Our target is the HPr-rel-A system PqqD family peptide chaperone from the Telluria group.

Target sequence: MASSWRLVPGQALLHRGWDDAFVLYNDLSGDTHLLSDGAMAMLIALRDGDVTPDELAAPEVAELLATLRQLDLIEPC

Starting antibody Fv, with each chain numbered sequentially: VH: EVQLQQSGPELVKPGASVKISCKTSGYKRKIRVMYWVKQSLGKSLEWIGGNLINIDFTTYKQFFKGKATLTVDKSSSTAYMELRSLTSEDSAVYYCARPLYFTGGAIEFWGQGTSVTVSS VL: DIVMTQSQKFMSTSVGDRVSVTCKSSQNINNYLAWYQQKPGQSPKALIYSASKLASGVPDHFTGSGSGTDFTLTISNVQSADLAEYFCQQYYTRPSTFGGGTKLEIK

Backbone model:
Amino acid sequence: MASSWRLVPGQALLHRGWDDAFVLYNDLSGDTHLLSDGAMAMLIALRDGDVTPDELAAPEVAELLATLRQLDLIEPC
Amino acid sequence: EVQLQQSGPELVKPGASVKISCKTSGYKRKIRVMYWVKQSLGKSLEWIGGNLINIDFTTYKQFFKGKATLTVDKSSSTAYMELRSLTSEDSAVYYCARPLYFTGGAIEFWGQGTSVTVSS
Amino acid sequence: DIVMTQSQKFMSTSVGDRVSVTCKSSQNINNYLAWYQQKPGQSPKALIYSASKLASGVPDHFTGSGSGTDFTLTISNVQSADLAEYFCQQYYTRPSTFGGGTKLEIK
Repeated sequence: MASSWRLVPGQALLHRGWDDAFVLYNDLSGDTHLLSDGAMAMLIALRDGDVTPDELAAPEVAELLATLRQLDLIEPC
Repeated sequence: EVQLQQSGPELVKPGASVKISCKTSGYKRKIRVMYWVKQSLGKSLEWIGGNLINIDFTTYKQFFKGKATLTVDKSSSTAYMELRSLTSEDSAVYYCARPLYFTGGAIEFWGQGTSVTVSS
Repeated sequence: DIVMTQSQKFMSTSVGDRVSVTCKSSQNINNYLAWYQQKPGQSPKALIYSASKLASGVPDHFTGSGSGTDFTLTISNVQSADLAEYFCQQYYTRPSTFGGGTKLEIK
């Protein structure tokens, strides 16, 4: 089911990328996350409001959203 | 109809450089991600790298670091690949490729290909 | 890097037959596997993504199956237009990698 998603309020998205992944520091939890480029691209797109409902409904995106939710980086809105 | 239009064939000498362009036609989609793929005669496809435009990040397969430079001109919706210090091993057809999703993944659209021939 | 292996470089079949093209990955890639068709003189065309999902406009006589490390593209009721080379691609991790290709010939 397509729903609206947003970054958990206050997420700074402190990150650094290398050839194979991104490291994101979650300054709300203190956790450090290793993210794919796709995961990082989704977080930035959500921050910027640059995502359509059709893109959120895509199967590969749905798995990505579930992962980001489990990491407490995004929440339903 | 054509969504990725690449520049024409290149015949070049060893040691030269070439810059291949890939323009999004149709003007209905913003370029947010672009991959590049090499296909040598009698060999498989090799992913070269990509521009992940919305996160301002360029990634390369290790072998192609120093060989390829991938850039994007957002105002013209054109991606570029420059290949330097060409040798006969660089002779191939080069494709720009747009993944299905802006997050990357499987390739939805392929350019028509640009043949690069390095003659000795 | 993840190595993708298509053990059959050439396959010969007849119109109406069923043929299976296999692809094996050197490690688990879940279902992050695509299949492409490349006809002579053309660029590749997407057939399957997510191991089993048909790309837009692809006839349903193409079927993708498998997960983990073993994947199969099945072409049912082979048509003369299916003369092509078929490649698998993993997009589980960077660098994305392709199989060596399988050329399908129609008798």

Every structure and binding change here is a computer prediction, not an experimental observation.

## Light 50 and 94

After light S50Y and R94K, predicted binding remains comparable. Light Tyr50 loses the serine's hydrogen bond to the target's Glu60. Light Lys94 keeps the salt bridge to target Asp37 and the backbone hydrogen bond to Asp19, but loses the one to Trp18. Keeping the positive charge may cushion the change. We stay with the starting design.

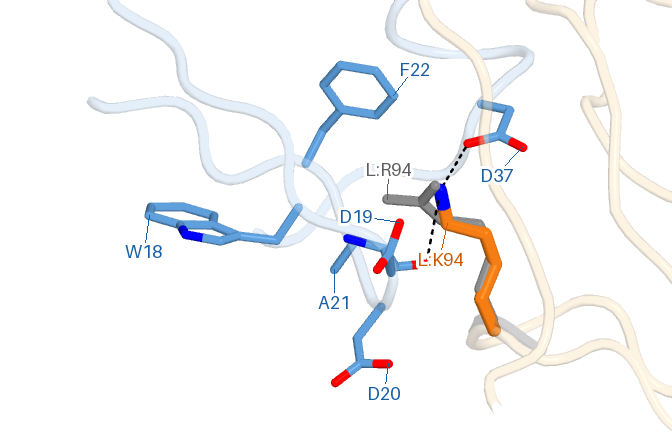
Light R94K near target Trp18, Asp19, Asp20 and Asp37, with the old binder overlaid on the new pose, the old side chain gray, the new one orange and the target blue. Only one of the repeated predictions is pictured each time, with dashes for its possible hydrogen bonds; only those that persist from model to model count as bonds in the text.

## Heavy 103 and 104

If you make heavy T103R and G104F, predicted binding goes up. In CDR-H3, heavy Thr103 lay against the target's Gly38, Met42 and Leu64, whereas arginine reaches the acidic Glu60. Heavy Gly104 had no lasting contact, and phenylalanine now covers target Asp37 and Ala41. Complementary charge and extra buried surface could both help. We carry both mutations forward.

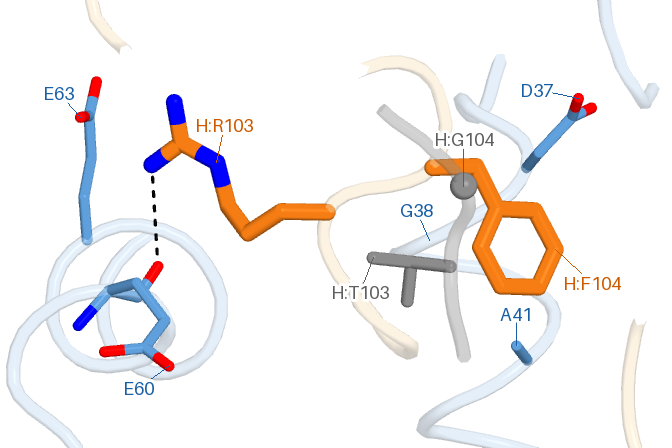
Heavy T103R and G104F near target Asp37, Ala41 and Glu60, with the old binder overlaid on the new pose.

## Heavy 55

Next we evaluate heavy I55L, which is predicted to bind more strongly than the best design so far. In CDR-H2, leucine keeps the isoleucine's contacts with the target's Phe22, Met40 and Ala41, and also reaches Ile44. Branching farther from the backbone seems to suit this hydrophobic patch. We keep it.

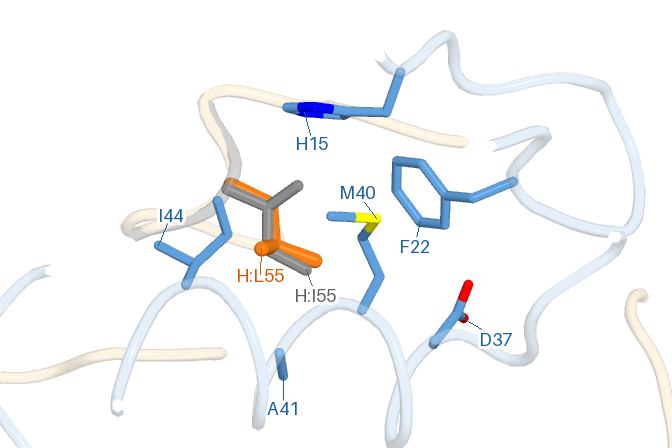
Heavy I55L beside target Phe22, Met40, Ala41 and Ile44.

## Heavy 52

For heavy L52I, predicted affinity is far lower than for the best design so far. Both side chains rest against the target's Phe22 and Asp37, so their partners don't explain the drop. Nearby, heavy Asn54 loses its hydrogen bond to target Asp50, and several salt bridges rearrange. Perhaps this spot needs leucine's particular shape, so leucine stays.

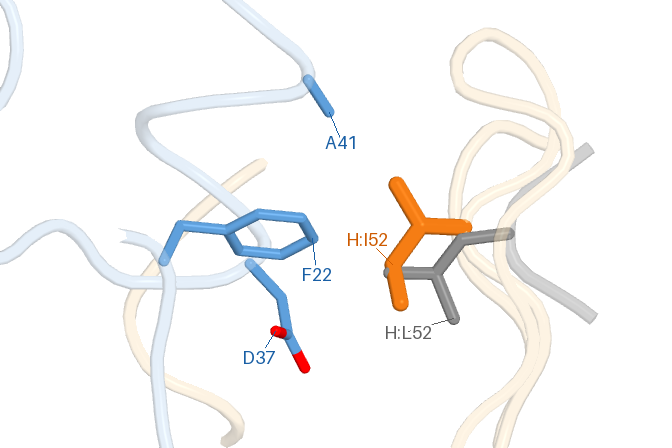
Heavy L52I beside target Phe22, Asp37 and Ala41.

## Heavy 35 and 104

Predicted binding deteriorates sharply after heavy Y35K and F104Y. Heavy Tyr35, in CDR-H1, only grazed the target's Asp37, and lysine finds no stable partner. Heavy Tyr104 keeps the ring's contacts with target Asp37 and Ala41 and adds Gly38. An unpaired charge or a poorly accommodated hydroxyl could be costly, but we cannot separate them. We keep neither.

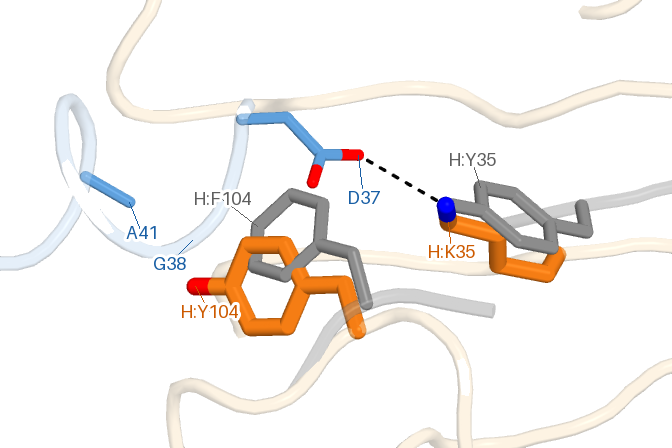
Heavy F104Y and Y35K near target Asp37, Gly38 and Ala41.

## Heavy 29

Make heavy R29G, and predicted binding goes down. This CDR-H1 arginine forms salt bridges with the target's Asp50 and Glu55, and a hydrogen bond to the Asp50 backbone. Glycine offers none of that. Heavy Lys30 and Arg32 step in to pair with Asp50, apparently without making up the loss. Arginine stays.

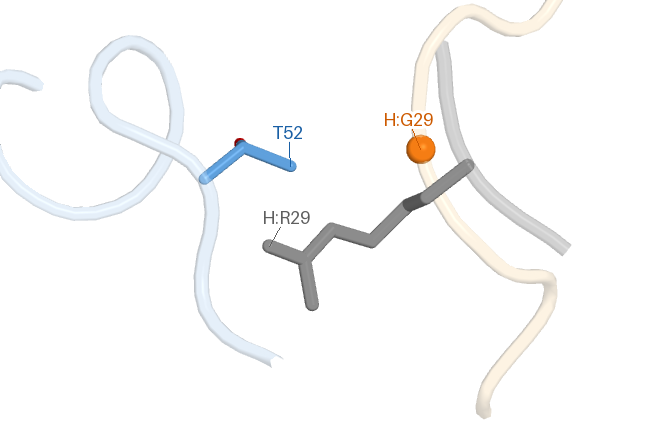
Heavy R29G near target Thr52, with the old binder overlaid on the new pose.

## Heavy 54 and 99

With heavy N54I and P99S, the antibody is predicted to bind more strongly than the best design so far. Heavy Asn54 made a hydrogen bond to the target's Asp50, while isoleucine settles against Ala41 and Ala45, a helix face suited to a nonpolar partner. Heavy Lys30 and Arg32 take over Asp50 from heavy Arg29, which now pairs with target Asp54.

Heavy position 99 has no lasting target contact before or after, though losing proline could alter CDR-H3, so the credit remains uncertain. Both mutations go forward.

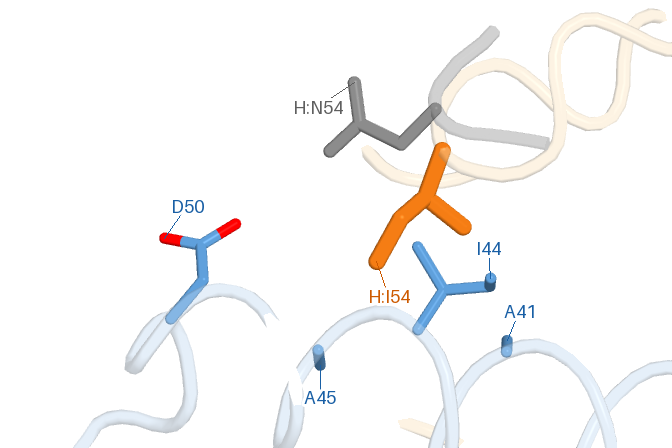
Heavy N54I beside target Ala41, Ile44, Ala45 and Asp50.

## Heavy 29 again

The heavy R29F mutant has far lower predicted affinity than the best design so far. The salt bridge to the target's Asp54 disappears, and phenylalanine finds nothing to hold. The antibody shifts, and heavy Arg32 lets go of target Asp50. Together with the glycine result, this suggests that positive charge matters here. We retain arginine.

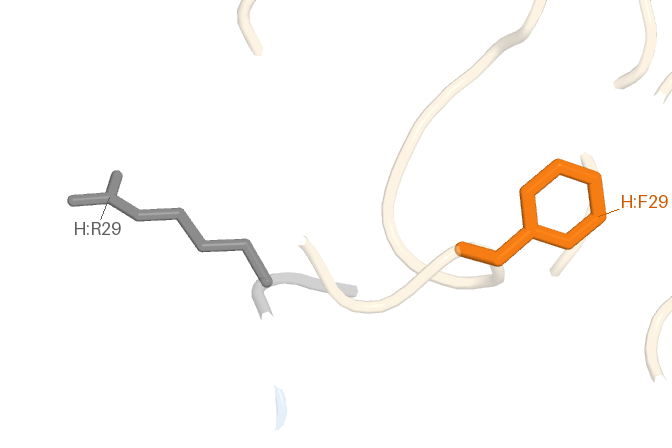
Heavy R29F, with the old binder overlaid on the new pose and no target residue close enough to draw.

## Heavy 100 and light 94

After heavy L100K and light R94Y, predicted binding deteriorates badly. Heavy Leu100 only brushed the target's Glu60, but light Arg94 bonded to the Trp18 and Asp19 backbone and paired with Asp37. The mutant cannot be placed reliably, so its contacts are unknown. Tyrosine lacks the charge that lysine preserved at light 94, a plausible cause, although the heavy mutation may contribute. We drop both.

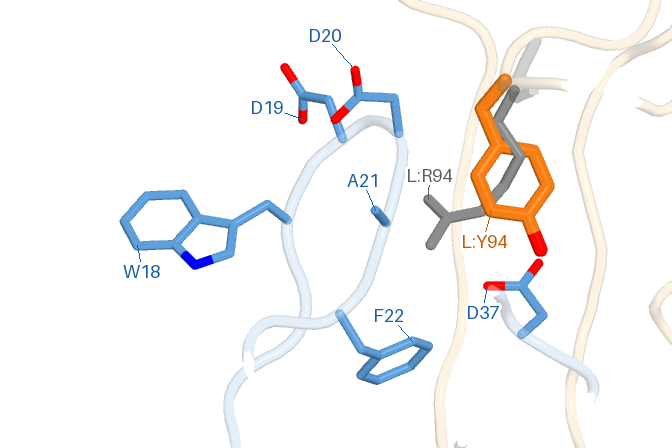
Light R94Y near target Trp18, Asp19, Asp20 and Asp37, with the mutant overlaid on the earlier design's pose.

## Heavy 55 and 57

If you introduce heavy L55R and F57H, predicted binding falls steeply. Heavy Leu55 filled the patch around the target's Phe22, Met40, Ala41 and Ile44, and heavy Phe57 lay against Gly17 and Phe22. No trustworthy binding arrangement emerges for the mutant. A charge and a more polar ring probably suit this greasy surface poorly. Neither is kept.

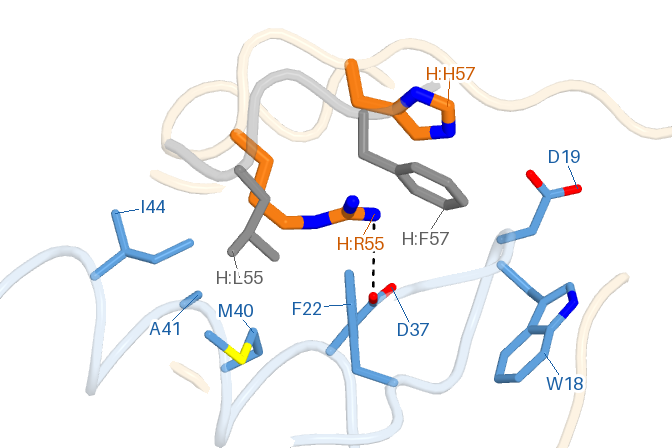
Heavy L55R and F57H near target Trp18, Phe22, Met40, Ala41 and Ile44.

## Heavy 52 and 101

We evaluate heavy L52V with Y101K, and predicted binding is much weaker than for the best design so far. Heavy Leu52 contacted the target's Phe22 and Asp37, and heavy Tyr101 lay along Asp54, Glu55 and Ala58. Neither replacement holds a contact, and the antibody sits differently. Valine may be too short, and lysine lacks the ring's broad face, however inviting the nearby acids look. We discard both.

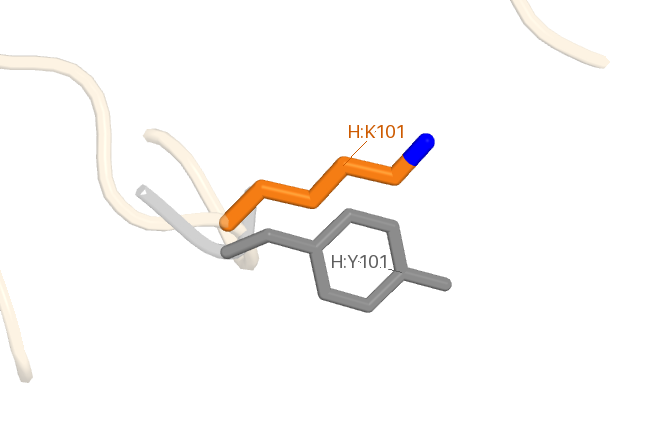
Heavy Y101K, with the old binder overlaid on the new pose and no target residue close enough to draw.

## Light 93

For light T93I, predicted affinity is similar to that of the best design so far. Threonine and isoleucine alike only skim the target's Asp20, so this CDR-L3 position seems to have little at stake. We leave threonine in place.

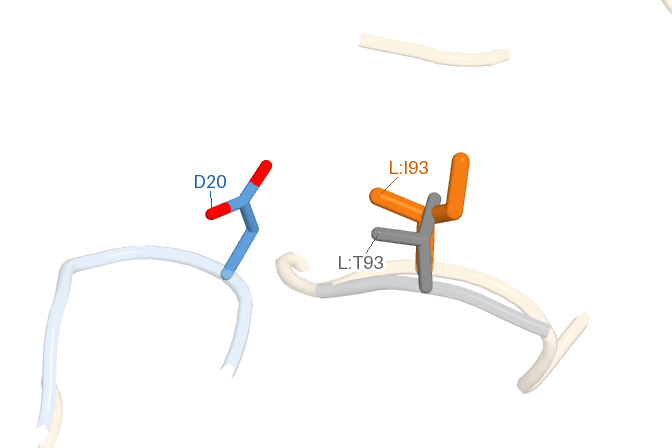
Light T93I beside target Asp20.

## Heavy 104

Predicted binding deteriorates greatly after heavy F104Q. Phenylalanine now spans the target's Asp37, Gly38 and Ala41, while glutamine keeps only Asp37. Small glycine and alanine residues leave a helix surface open to a flat ring, and a flexible, polar chain seems a poor substitute. Phenylalanine stays.

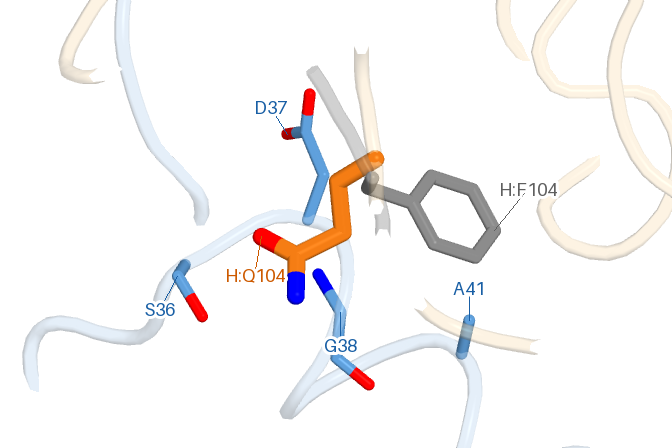
Heavy F104Q beside target Asp37, Gly38 and Ala41.

## Heavy 55 and 101

Make heavy L55Y and Y101N, and predicted binding goes down a long way. Heavy Tyr55 keeps the leucine's partners and adds a hydrogen bond to the backbone of target Asp37. Heavy Asn101 loses the ring's contact with target Asp54 and merely grazes Glu55, Ala58 and Val61. That lost surface may be responsible, though crowding at heavy 55 is also possible. We take neither.

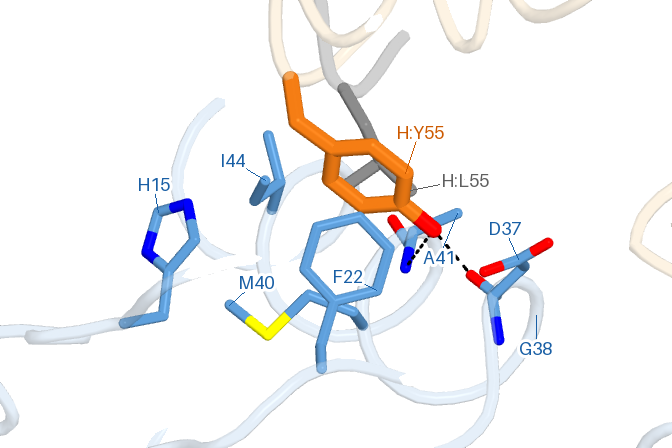
Heavy L55Y among target Phe22, Asp37, Met40, Ala41 and Ile44.

## Heavy 57 and 102

With heavy F57V and F102M, the antibody is predicted to bind far more weakly than the best design so far. Heavy Phe57 covered the target's Gly17 and Phe22, and heavy Phe102 nestled among Ala41, Met42, Ala45, Val51, Glu55, Val61 and Leu64. The mutant's position on the target is too uncertain to read. Both replacements are hydrophobic, so ring size and shape probably matter at one or both sites. Both phenylalanines remain.

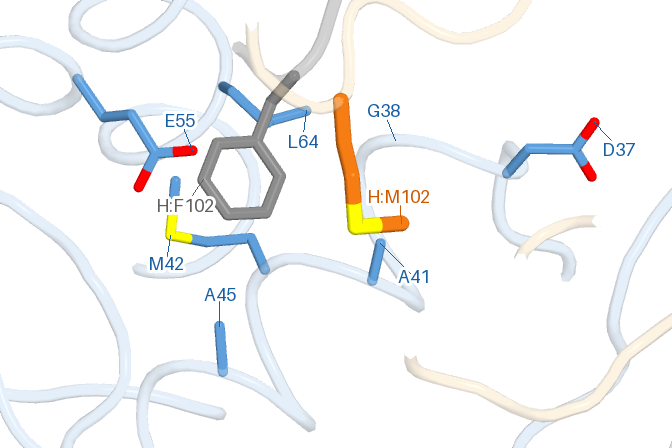
Heavy F102M near target Ala41, Met42, Ala45, Glu55 and Leu64, with the mutant overlaid on the earlier design's pose.

## Heavy 52 again

The heavy L52M mutant has much lower predicted affinity than the best design so far. Methionine touches the target's Phe22 and Asp37 just as leucine does, so again the contacts give no explanation. Alongside isoleucine and valine, it suggests that hydrophobicity alone is insufficient here. Leucine stays.

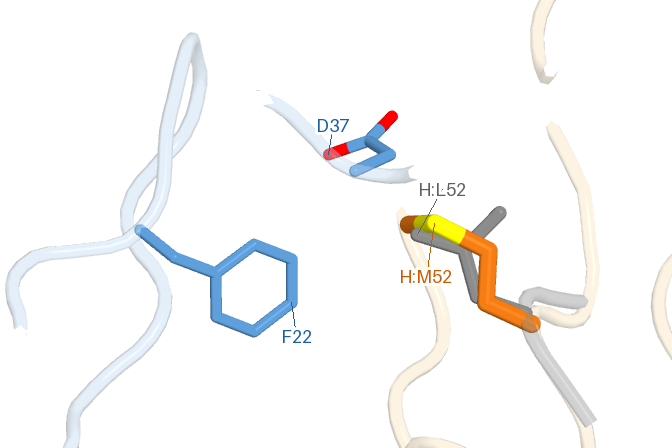
Heavy L52M beside target Phe22 and Asp37.

## Heavy 103

After heavy R103T, predicted binding deteriorates sharply. Arginine lies against the target's Glu60 and forms a salt bridge with it, while threonine hardly reaches it. This reversal isolates one of our earlier paired mutations, and suggests that arginine's reach and charge matter in their own right. We keep arginine.

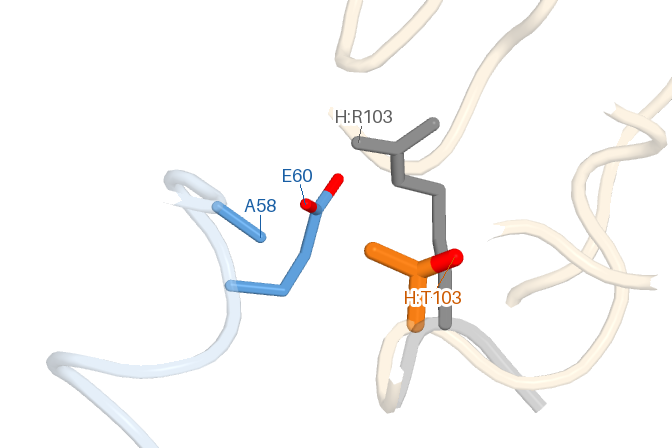
Heavy R103T near target Ala58 and Glu60.

## What this target wants

The best design overall carries heavy N54I, I55L, P99S, T103R and G104F, with the light chain unchanged. It is predicted to bind far better than the start, with a confidently modelled interface.

Final sequence: VH: EVQLQQSGPELVKPGASVKISCKTSGYKRKIRVMYWVKQSLGKSLEWIGGNLIILDFTTYKQFFKGKATLTVDKSSSTAYMELRSLTSEDSAVYYCARSLYFRFGAIEFWGQGTSVTVSS VL: DIVMTQSQKFMSTSVGDRVSVTCKSSQNINNYLAWYQQKPGQSPKALIYSASKLASGVPDHFTGSGSGTDFTLTISNVQSADLAEYFCQQYYTRPSTFGGGTKLEIK

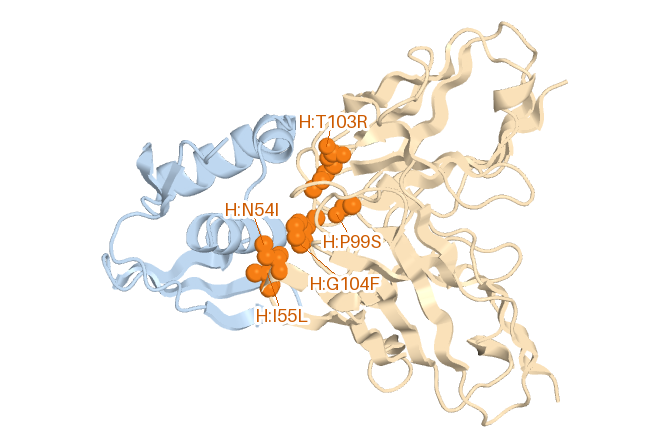
The final complex, with the target pale blue, the binder pale orange and side chains that differ from the start as orange spheres.

The predictions favor a closely fitted hydrophobic core. That means leucines at heavy 52 and 55 against the target's Phe22, and phenylalanine at heavy 104 over Asp37, Gly38 and Ala41. Isoleucine at heavy 54 and rings at heavy 57, 101 and 102 complete the core, though these were tested only in pairs of mutations.

Around it, they favor positive side chains that reach the target's acids: heavy Arg29 for Asp54, heavy Arg103 for Glu60, and probably a basic residue at light 94 for Asp37. Heavy Lys30 and Arg32 also pair with target Asp50, and heavy Lys65 with Asp19, but these were never mutated. Light 93 appears more forgiving.

The predictions argue against removing the tested charges, making the core more polar, or trading its rings for smaller side chains. At heavy 52, even a conservative swap for leucine is best avoided.